How do you grip an exposed strand edge where nonpolar side chains are interspersed with charged ones? That is the problem posed by this site on CheW, a chemotaxis coupling protein from Bacillaceae. A binder has to offer partners for backbone hydrogen bonds while negotiating a surface of isoleucine, valine, arginine, lysine and acidic residues.

The target sequence, which may be one domain of the protein: MEEVLTKTIIFKLNGQEYGANIDQIRAIERLDEIVNIPQSSDFIKGIMNLRGSVTPIIDLRTRLGMNEAEPTEQTRILIAHVQEVQVGFIVDEATDVIDIPPEVVEDAPELVTGVDYHYIKGVAKLEDRGMLLLLNLDHVLNLDEIDEVKQVAKE

The starting design, a 77-residue minibinder: MHTFEEVRAAIERAYRESDPADIEVRLVYDAGGHAELEIELPDEVEPLVAYLSDEDFRAVVRLLLRAGPRRLEVQAR

Here is the predicted structure of the unmutated complex.
């Protein structure tokens, strides 16, 4: 029986590496002009028109409680479907793709996150990379936030 | 069809000679790790198409991520 390794996209936020399952990612795109949406939550940067699709853009740093950063040439948007809505997540860089065996993934310690860690799928201990926090992009937004994002996508 | 080395060379040449933001890439992969890669280059009439083994998949994706095309679309079969 062959076991399929999980391919994980590696991205950075505030100098720290994170991973997300490639199956949750539809595309990785360069940052383009974002149309700001007045009176939205601070983690919603606005919308982008992606080939005719109005896509809400989420600042992942802000959503996770980090300071916002100015875009650079390395800034990327991870395009994902979260509960049937296409959403873009701004990240500082998208740097690598690696295979992660399921057996090296452990539950995240509560002290590392400091709060509710539903969006942390786990922690992978990798010999040549150290510890890697694995995000579940489906859980980054709570139910109220998903409803807000859906309203923005309808505009 | 193209070998991994031909794909790598084409990507590196395009990034030296043009804006990476003019390059669009579509990657379709299966559970076995094999992938079909389609690269639209700004000065080419037809896209470059390659079939990649699992070993080459990561090397090509890493190369693409570092250079940053306008869009790298990823789709599981």
């Amino acid at each position: 029986m062959e076991e399929v390794l999980t391919k994980t996209i590696i991205f950075k936020l505030n100098g720290q590496e994170y991973g997300a399952n490639i199956d949750q990612i539809r595309a990785i795109e360069r940052l383009d002009e974002i149309v700001n949406i007045p009176q939205s939550s601070d983690f919603i940067k606005g919308i982008m028109n992606l080939r005719g699709s109005v896509t809400p853009i989420i600042d992942l740093r802000t959503r996770l409680g980090m300071n916002e950063a100015e875009p650079t040439e390395q800034t990327r948007i991870l395009i994902a479907h979260v509960q049937e809505v296409q959403v873009g997540f701004i990240v500082d860089e998208a740097t690598d793709v690696i295979d992660i065996p399921p057996e090296v993934v452990e539950d995240a310690p509560e002290l590392v996150t400091g709060v509710d860690y539903h969006y942390i799928k786990g922690v992978a201990k990798l010999e040549d990379r150290g510890m890697l926090l694995l995000l579940n992009l489906d859980h980054v937004l709570n139910l109220d936030e998903i409803d807000e994002v859906k309203q923005v996508a309808k505009e | 069809m193209h070998t991994f080395e031909e794909v790598r060379a084409a990507i590196e040449r395009a990034y030296r000679e043009s804006d990476p933001a003019d390059i669009e890439v579509r990657l379709v992969y299966d559970a076995g790790g094999h992938a079909e890669l389609e690269i639209e280059l700004p000065d080419e009439v037809e896209p470059l198409v390659a079939y990649l083994s699992d070993e080459d998949f990561r090397a090509v994706v890493r190369l693409l991520l570092r250079a940053g095309p306008r869009r790298l679309e990823v789709q599981a079969r």

Every gain, loss and tie described here is a computed estimate, as is every structure, and nothing has been measured.

In the starting model, the backbones of binder R70, L72 and V74, in strand 4 and the loop before it, pair with those of target R30, I28 and R26. Binder helix 2 lies across target A94 to D99 and reaches target K7. Each mutant is compared with the parent sequence, meaning the best design so far.

L65S changes a helix 2 leucine that rests against target A94, T95 and D96. Relative to the parent sequence, it is predicted to make a far poorer binder. The mutant cannot be placed reliably on the target, so its contacts are unknown. A small polar serine probably cannot replace the leucine's nonpolar packing.

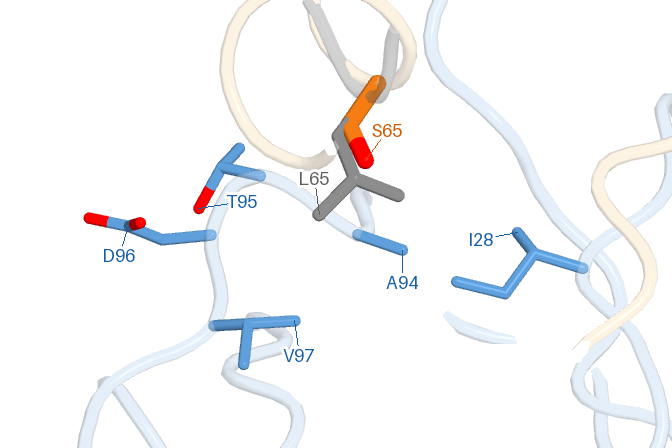
L65S near target I28 and A94 to V97, with the old side chain gray, the new one orange and target residues blue. These views use one predicted model apiece and draw its polar contacts as dashes; a bond that most other predictions lack is treated as absent in the text.

F57E replaces a helix 2 phenylalanine that leans on target K7. If this change were made, predicted binding would be about the same. E57 forms a salt bridge with K7, while binder D54 loses its own bridge to that lysine and several other contacts shift. This looks like a trade with no net profit, and F57 stays.

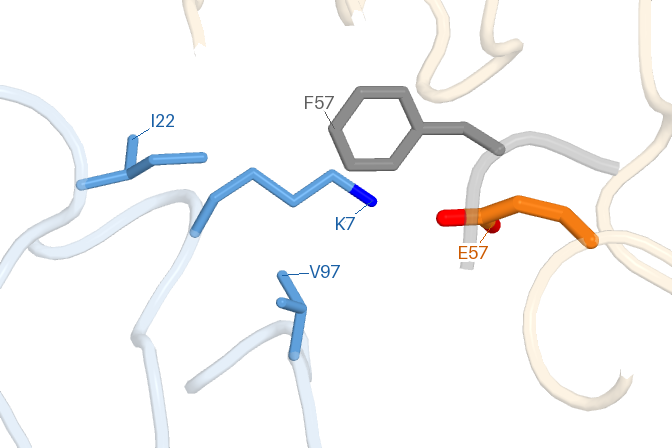
F57E with target K7, I22 and V97.

F57D+G68Q puts a shorter acid in that position by target K7 and replaces a loop glycine that has a backbone hydrogen bond to target R30. When introduced together, these changes impair predicted binding. D57 pairs with K7, and Q68 keeps the backbone bond while adding a hydrogen bond and packing with target R76. However, binder Y29 loses touch with target I22 and D23. Aspartate's poor fit in helices or the loss of glycine's flexibility could be responsible, but the two cannot be separated here.

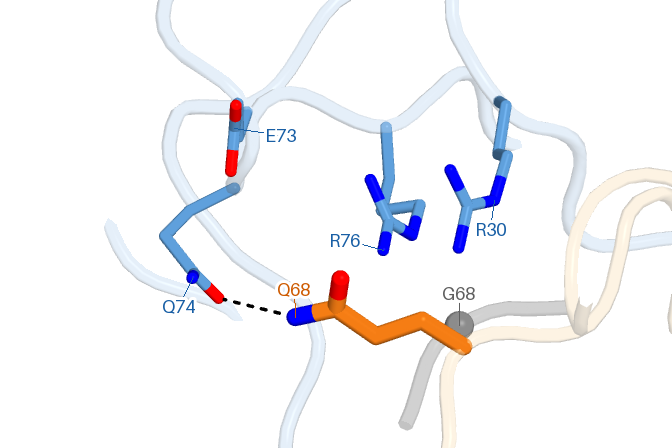
G68Q with target R30, E73, Q74 and R76.

R70L+R71N removes two binder arginines close to the like charge of target R51. R70 pairs with the backbone of target R30, and R71 lies against target A27, E29 and R51. Following these changes, the target is expected to be bound far worse. L70 now contacts target I28 and pairs with its backbone, N71 makes only glancing contact, and binder A21 and G68 both let go of target R30. The strand pairing seems to have slipped, outweighing any relief from repulsion.

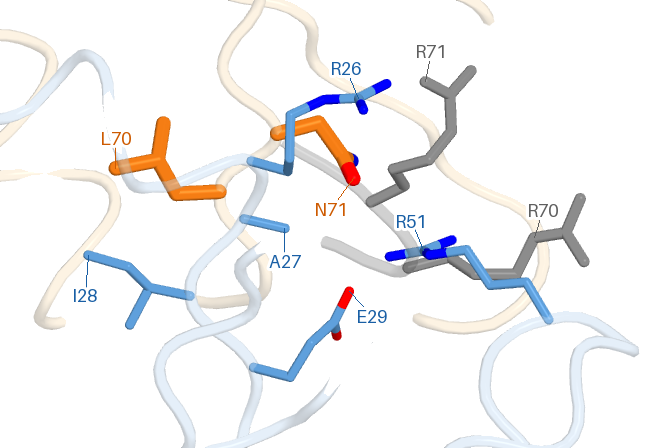
R70L+R71N with target R26 to E29 and R51, the old binder laid onto the new pose.

L65E+E73K changes the leucine on target A94 to D96, along with a strand 4 glutamate that only grazes target R26 and A27. With both in place, the complex is predicted to form far less readily, and no dependable arrangement emerges. Putting a charge next to target D96 in place of leucine is the natural suspect, given L65S, although E73K may contribute.

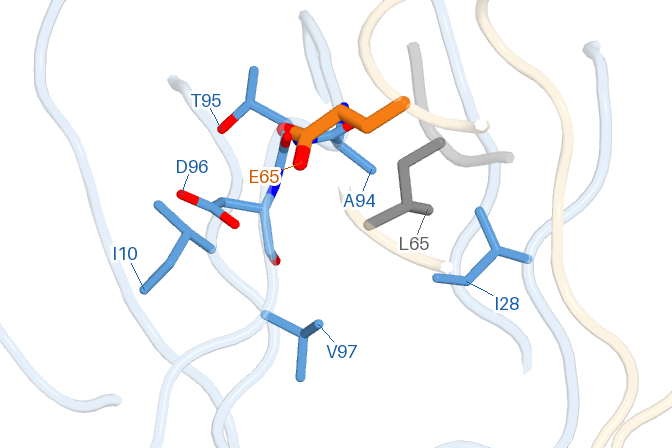
L65E laid onto the earlier design's pose, with target I10, I28 and A94 to V97.

V74Y enlarges a strand 4 valine that touches target I22 and pairs with the backbone of target R26. Compared with the parent sequence, the result is a roughly equivalent binder in the model. Y74 keeps the backbone bond and spreads over target I22, I25 and I28. The cost of accommodating a bulky ring and its hydroxyl may cancel the extra packing, and the change is not kept.

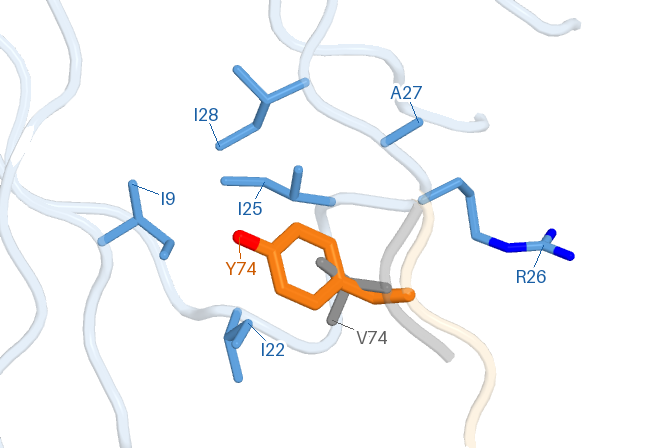
V74Y with target I9, I22 and I25 to I28.

L65Y+R70Y puts tyrosines in place of the leucine on target A94 to D96 and the arginine backbone-paired with target R30. If both changes were made, binding would be expected to suffer badly. The model settles on no trustworthy placement. Tyrosine may be too large for the space that L65 fills, but neither change is tested alone.

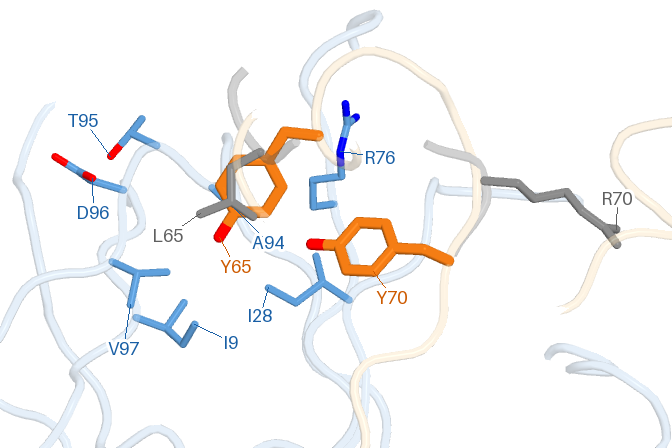
L65Y+R70Y with target I9, I28, R76 and A94 to V97.

L65N+V74I makes the residue on target A94 to D96 polar and slightly enlarges the one on target I22. Introduced into this binder, the pair weakens predicted binding. I74 reproduces the valine's contacts, whereas N65 only brushes target I28, R76, A94 and T95. Lost packing at position 65 is therefore the likelier cause.

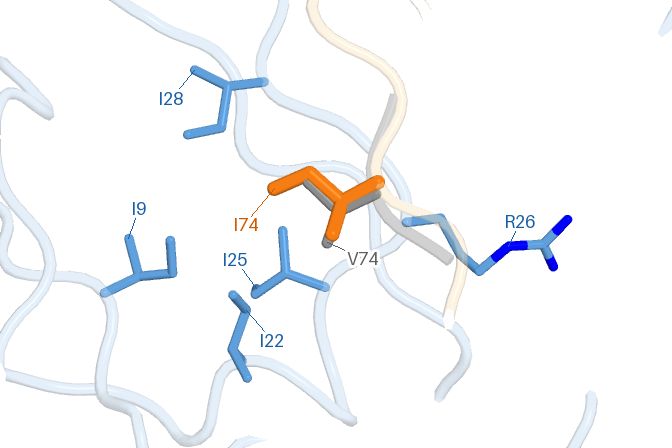
V74I with target I9, I22, I25, R26 and I28.

P69E changes a proline in the loop before strand 4 that has only marginal contact with target R30. After this change, the target is predicted to be bound far worse than by the parent sequence. No reliable complex is found, and such a light contact hardly explains the loss. Proline's rigidity may help hold the neighboring backbone in position for pairing.

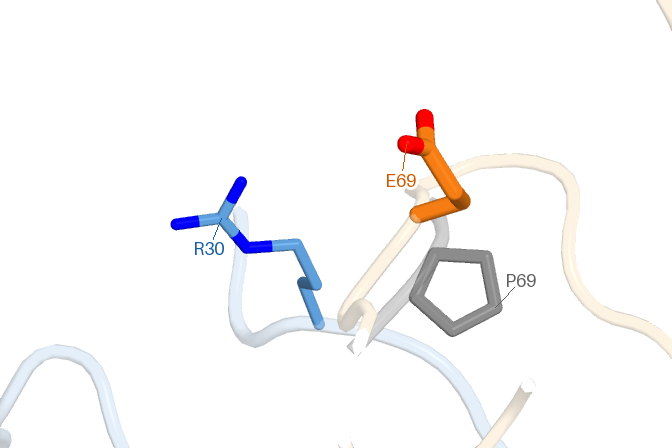
P69E beside target R30.

L72W replaces the strand 4 leucine whose backbone pairs with target I28. Upon this change, the modelled complex forms less readily. W72 retains the hydrogen bond and adds packing against I28, so the contacts do not account for the decline. The indole may simply be awkward to fit.

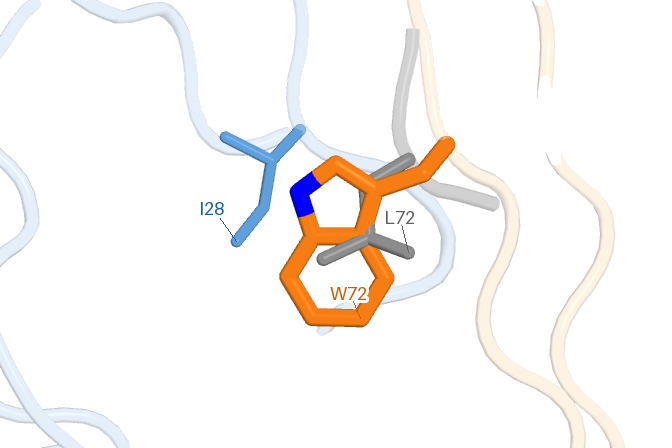
L72W beside target I28.

V74L lengthens the valine that touches target I22 and pairs with target R26. Relative to the parent sequence, it makes a better predicted binder. L74 keeps the backbone bond and reaches both I22 and I28 of the target, and binder F57 now also meets I22. Leucine plausibly extends farther into this nonpolar patch than valine or isoleucine, without tyrosine's bulk. V74L becomes part of the parent sequence.

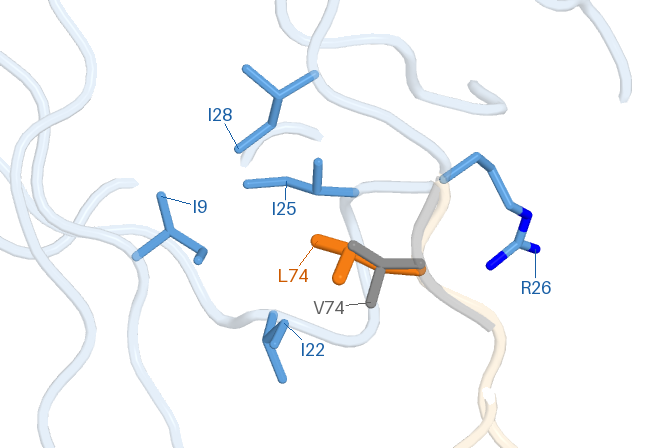
V74L with target I9, I22, I25, R26 and I28.

R71E reverses the charge of a strand 4 arginine lying on target A27, E29 and R51, which in the current parent forms a salt bridge with E29. If it were made, predicted binding would be essentially untouched. E71 bridges to target R51 but now sits near the like charge of E29. Either charge apparently brings one attraction and one repulsion, and R71 stays.

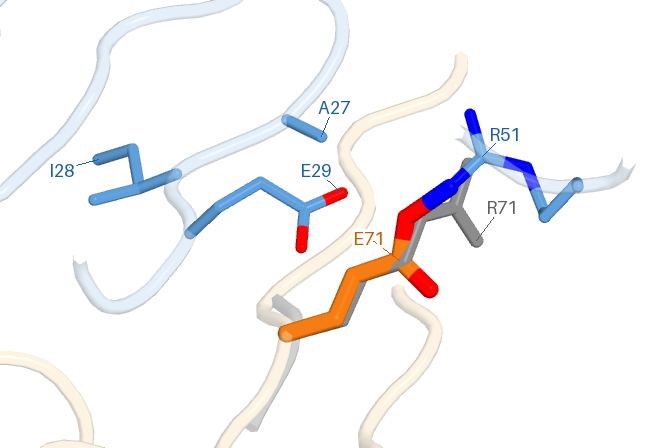
R71E with target A27, I28, E29 and R51.

Y29I replaces a strand 1 tyrosine that rests on target I22 and hydrogen bonds to its backbone and to target D23. When introduced, it has little effect on computed binding. I29 hardly reaches I22, and among other small shifts binder R58 gains contact with target I98. The tyrosine's hydrogen bonds may be worth little more than bonds to water. The parent sequence is unchanged.

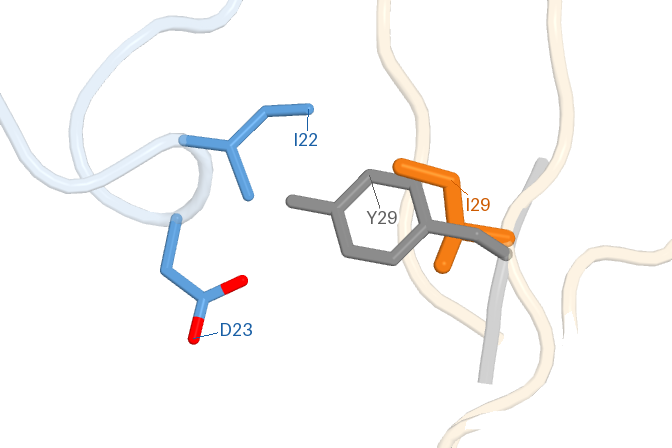
Y29I with target I22 and D23.

Y29V puts a still smaller residue in place of that tyrosine beside target I22 and D23. Following the change, the target is expected to be bound about as well as by the parent sequence. V29 has no persistent contact with the target, which supports the idea that this position contributes little overall. Y29 is retained.

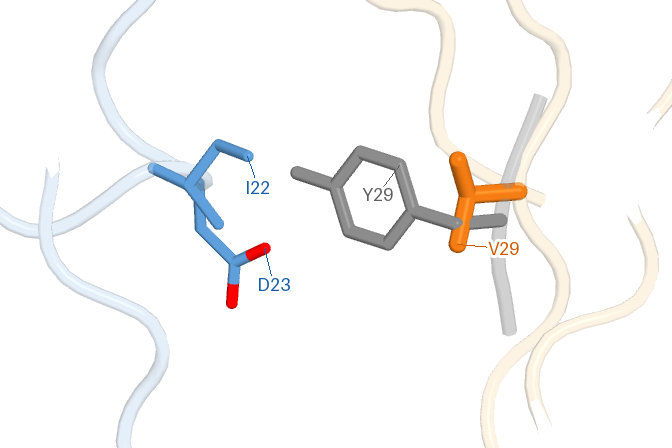
Y29V with target I22 and D23.

L72D places a short acid at the strand position paired with target I28. Upon this change, the complex is predicted to form far less readily, and the binder has no well-defined position on the target. Aspartate is a poor strand former, and its charge would sit near a nonpolar isoleucine. Either could undermine the pairing.

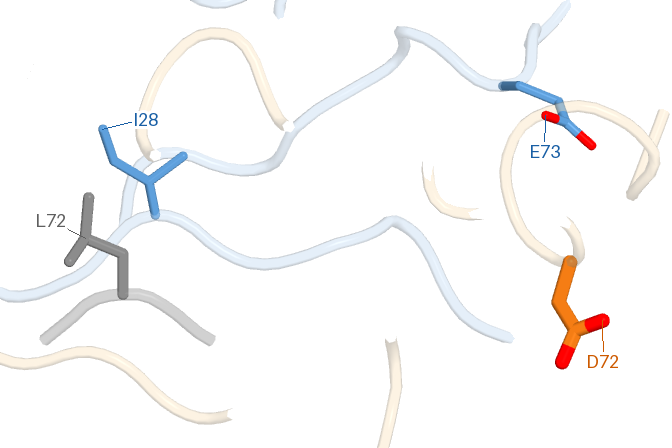
L72D laid onto the earlier design's pose, with target I28 and E73.

L72E puts the longer acid at the same position opposite target I28. Against the parent sequence, it gives a far poorer binder in the prediction, again without a credible docked structure. Since glutamate suits strands better than aspartate does, charge or lost hydrophobicity is probably the shared problem. Taken with L72W, this suggests a need for a moderately sized nonpolar residue, perhaps partly for the binder's own fold.

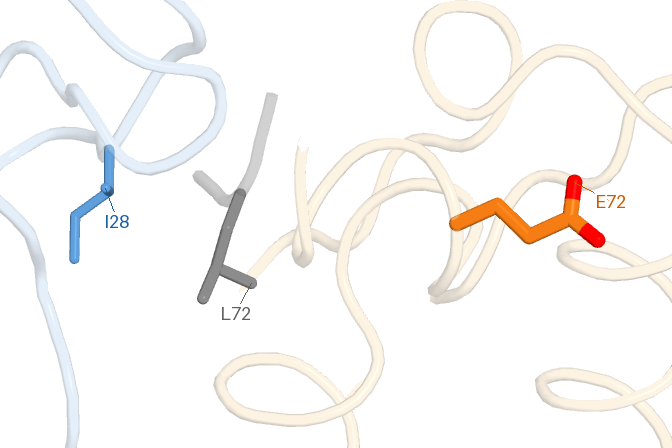
L72E laid onto the earlier design's pose, with target I28.

Y15E changes a helix 1 tyrosine that has no lasting contact with the target. If it were made, binding would be expected to improve. E15 makes no regular contact either, so the interface offers no explanation. An effect on the binder's fold or overall charge is possible. Y15E joins V74L in the parent sequence.

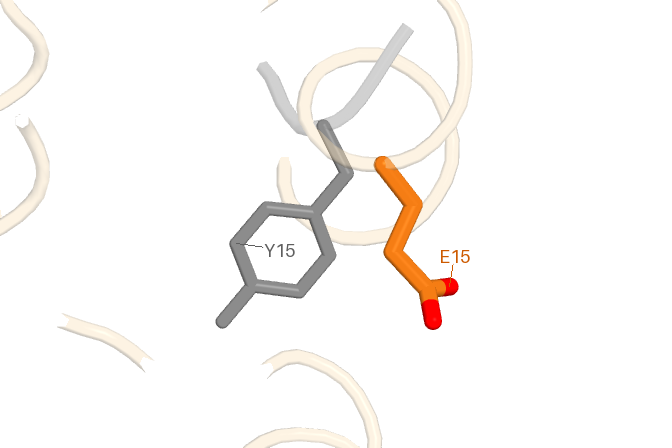
Y15E, with no target residue close enough to be drawn.

L74E puts a charge in place of the leucine that sits on target I22 and pairs with target R26. When introduced into this binder, it severely impairs predicted binding, leaving no reliable model of the complex. The likely cost is stripping water from a carboxylate among the target's isoleucines. L74 stays.

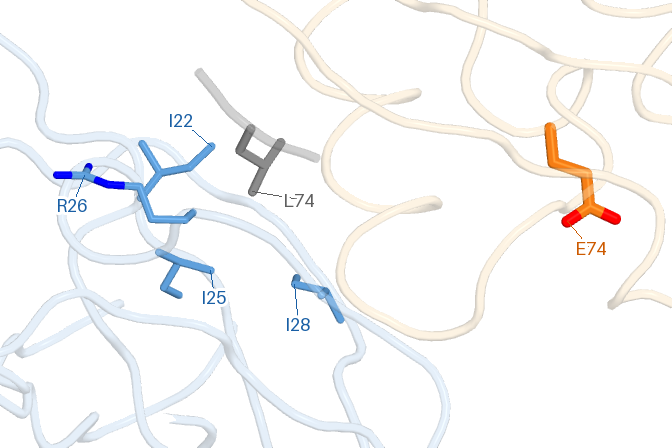
L74E laid onto the earlier design's pose, with target I22, I25, R26 and I28.

H2A+P20A changes two binder loop residues, a histidine with no consistent target contact and a proline that just skims target R30. Following these changes, the target is predicted to be bound better than by the parent sequence. Neither alanine holds a contact with the target, so the gain is unexplained and cannot be assigned to either one. Both are kept.

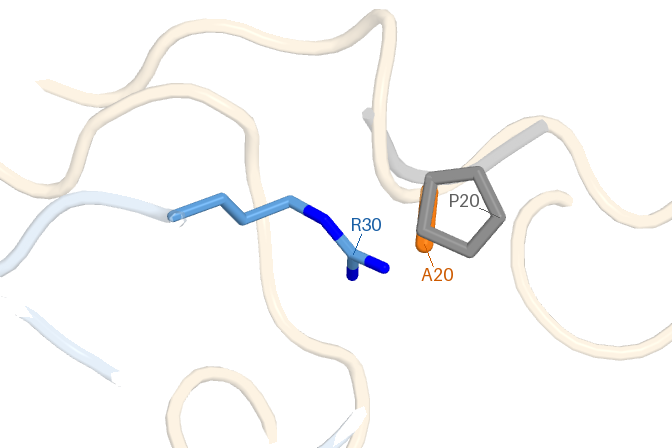
P20A with target R30.

The best design overall is H2A+Y15E+P20A+V74L, which has a confidently modelled interface and is predicted to be a far better binder than the starting design.

Its sequence: MATFEEVRAAIERAERESDAADIEVRLVYDAGGHAELEIELPDEVEPLVAYLSDEDFRAVVRLLLRAGPRRLELQAR

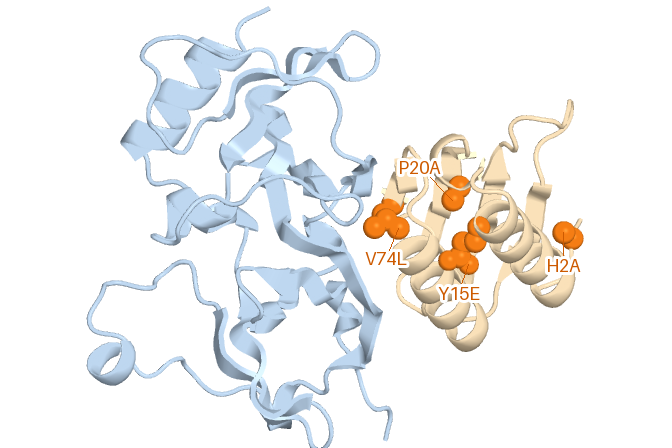
The whole final complex, with the target pale blue, the binder pale orange and side chains that differ from the start as orange spheres.

For this target, the predictions favor a binder strand paired with target R26, I28 and R30 and supported by medium-sized nonpolar side chains. In the binder, that means leucine at 74 by target I22, leucine at 72 opposite target I28, and leucine at 65 against target A94 to D96. They also favor keeping the loop that leads into the strand, especially P69, with G68 and R70 bonded through their backbones to target R30.

Other binder positions are more forgiving. Position 57 accepts phenylalanine or glutamate, 71 accepts arginine or glutamate, and 29 can shrink to isoleucine or valine, all without a clear predicted gain. Away from the main contacts, the models prefer E15 and the A2/A20 pair for reasons that remain unclear.

The predictions argue against acids at 72 or 74, tryptophan at 72 and the replacements tried at 65, although only serine was tested there alone. They also caution against choosing a side chain just because it adds a salt bridge or touches more of the target.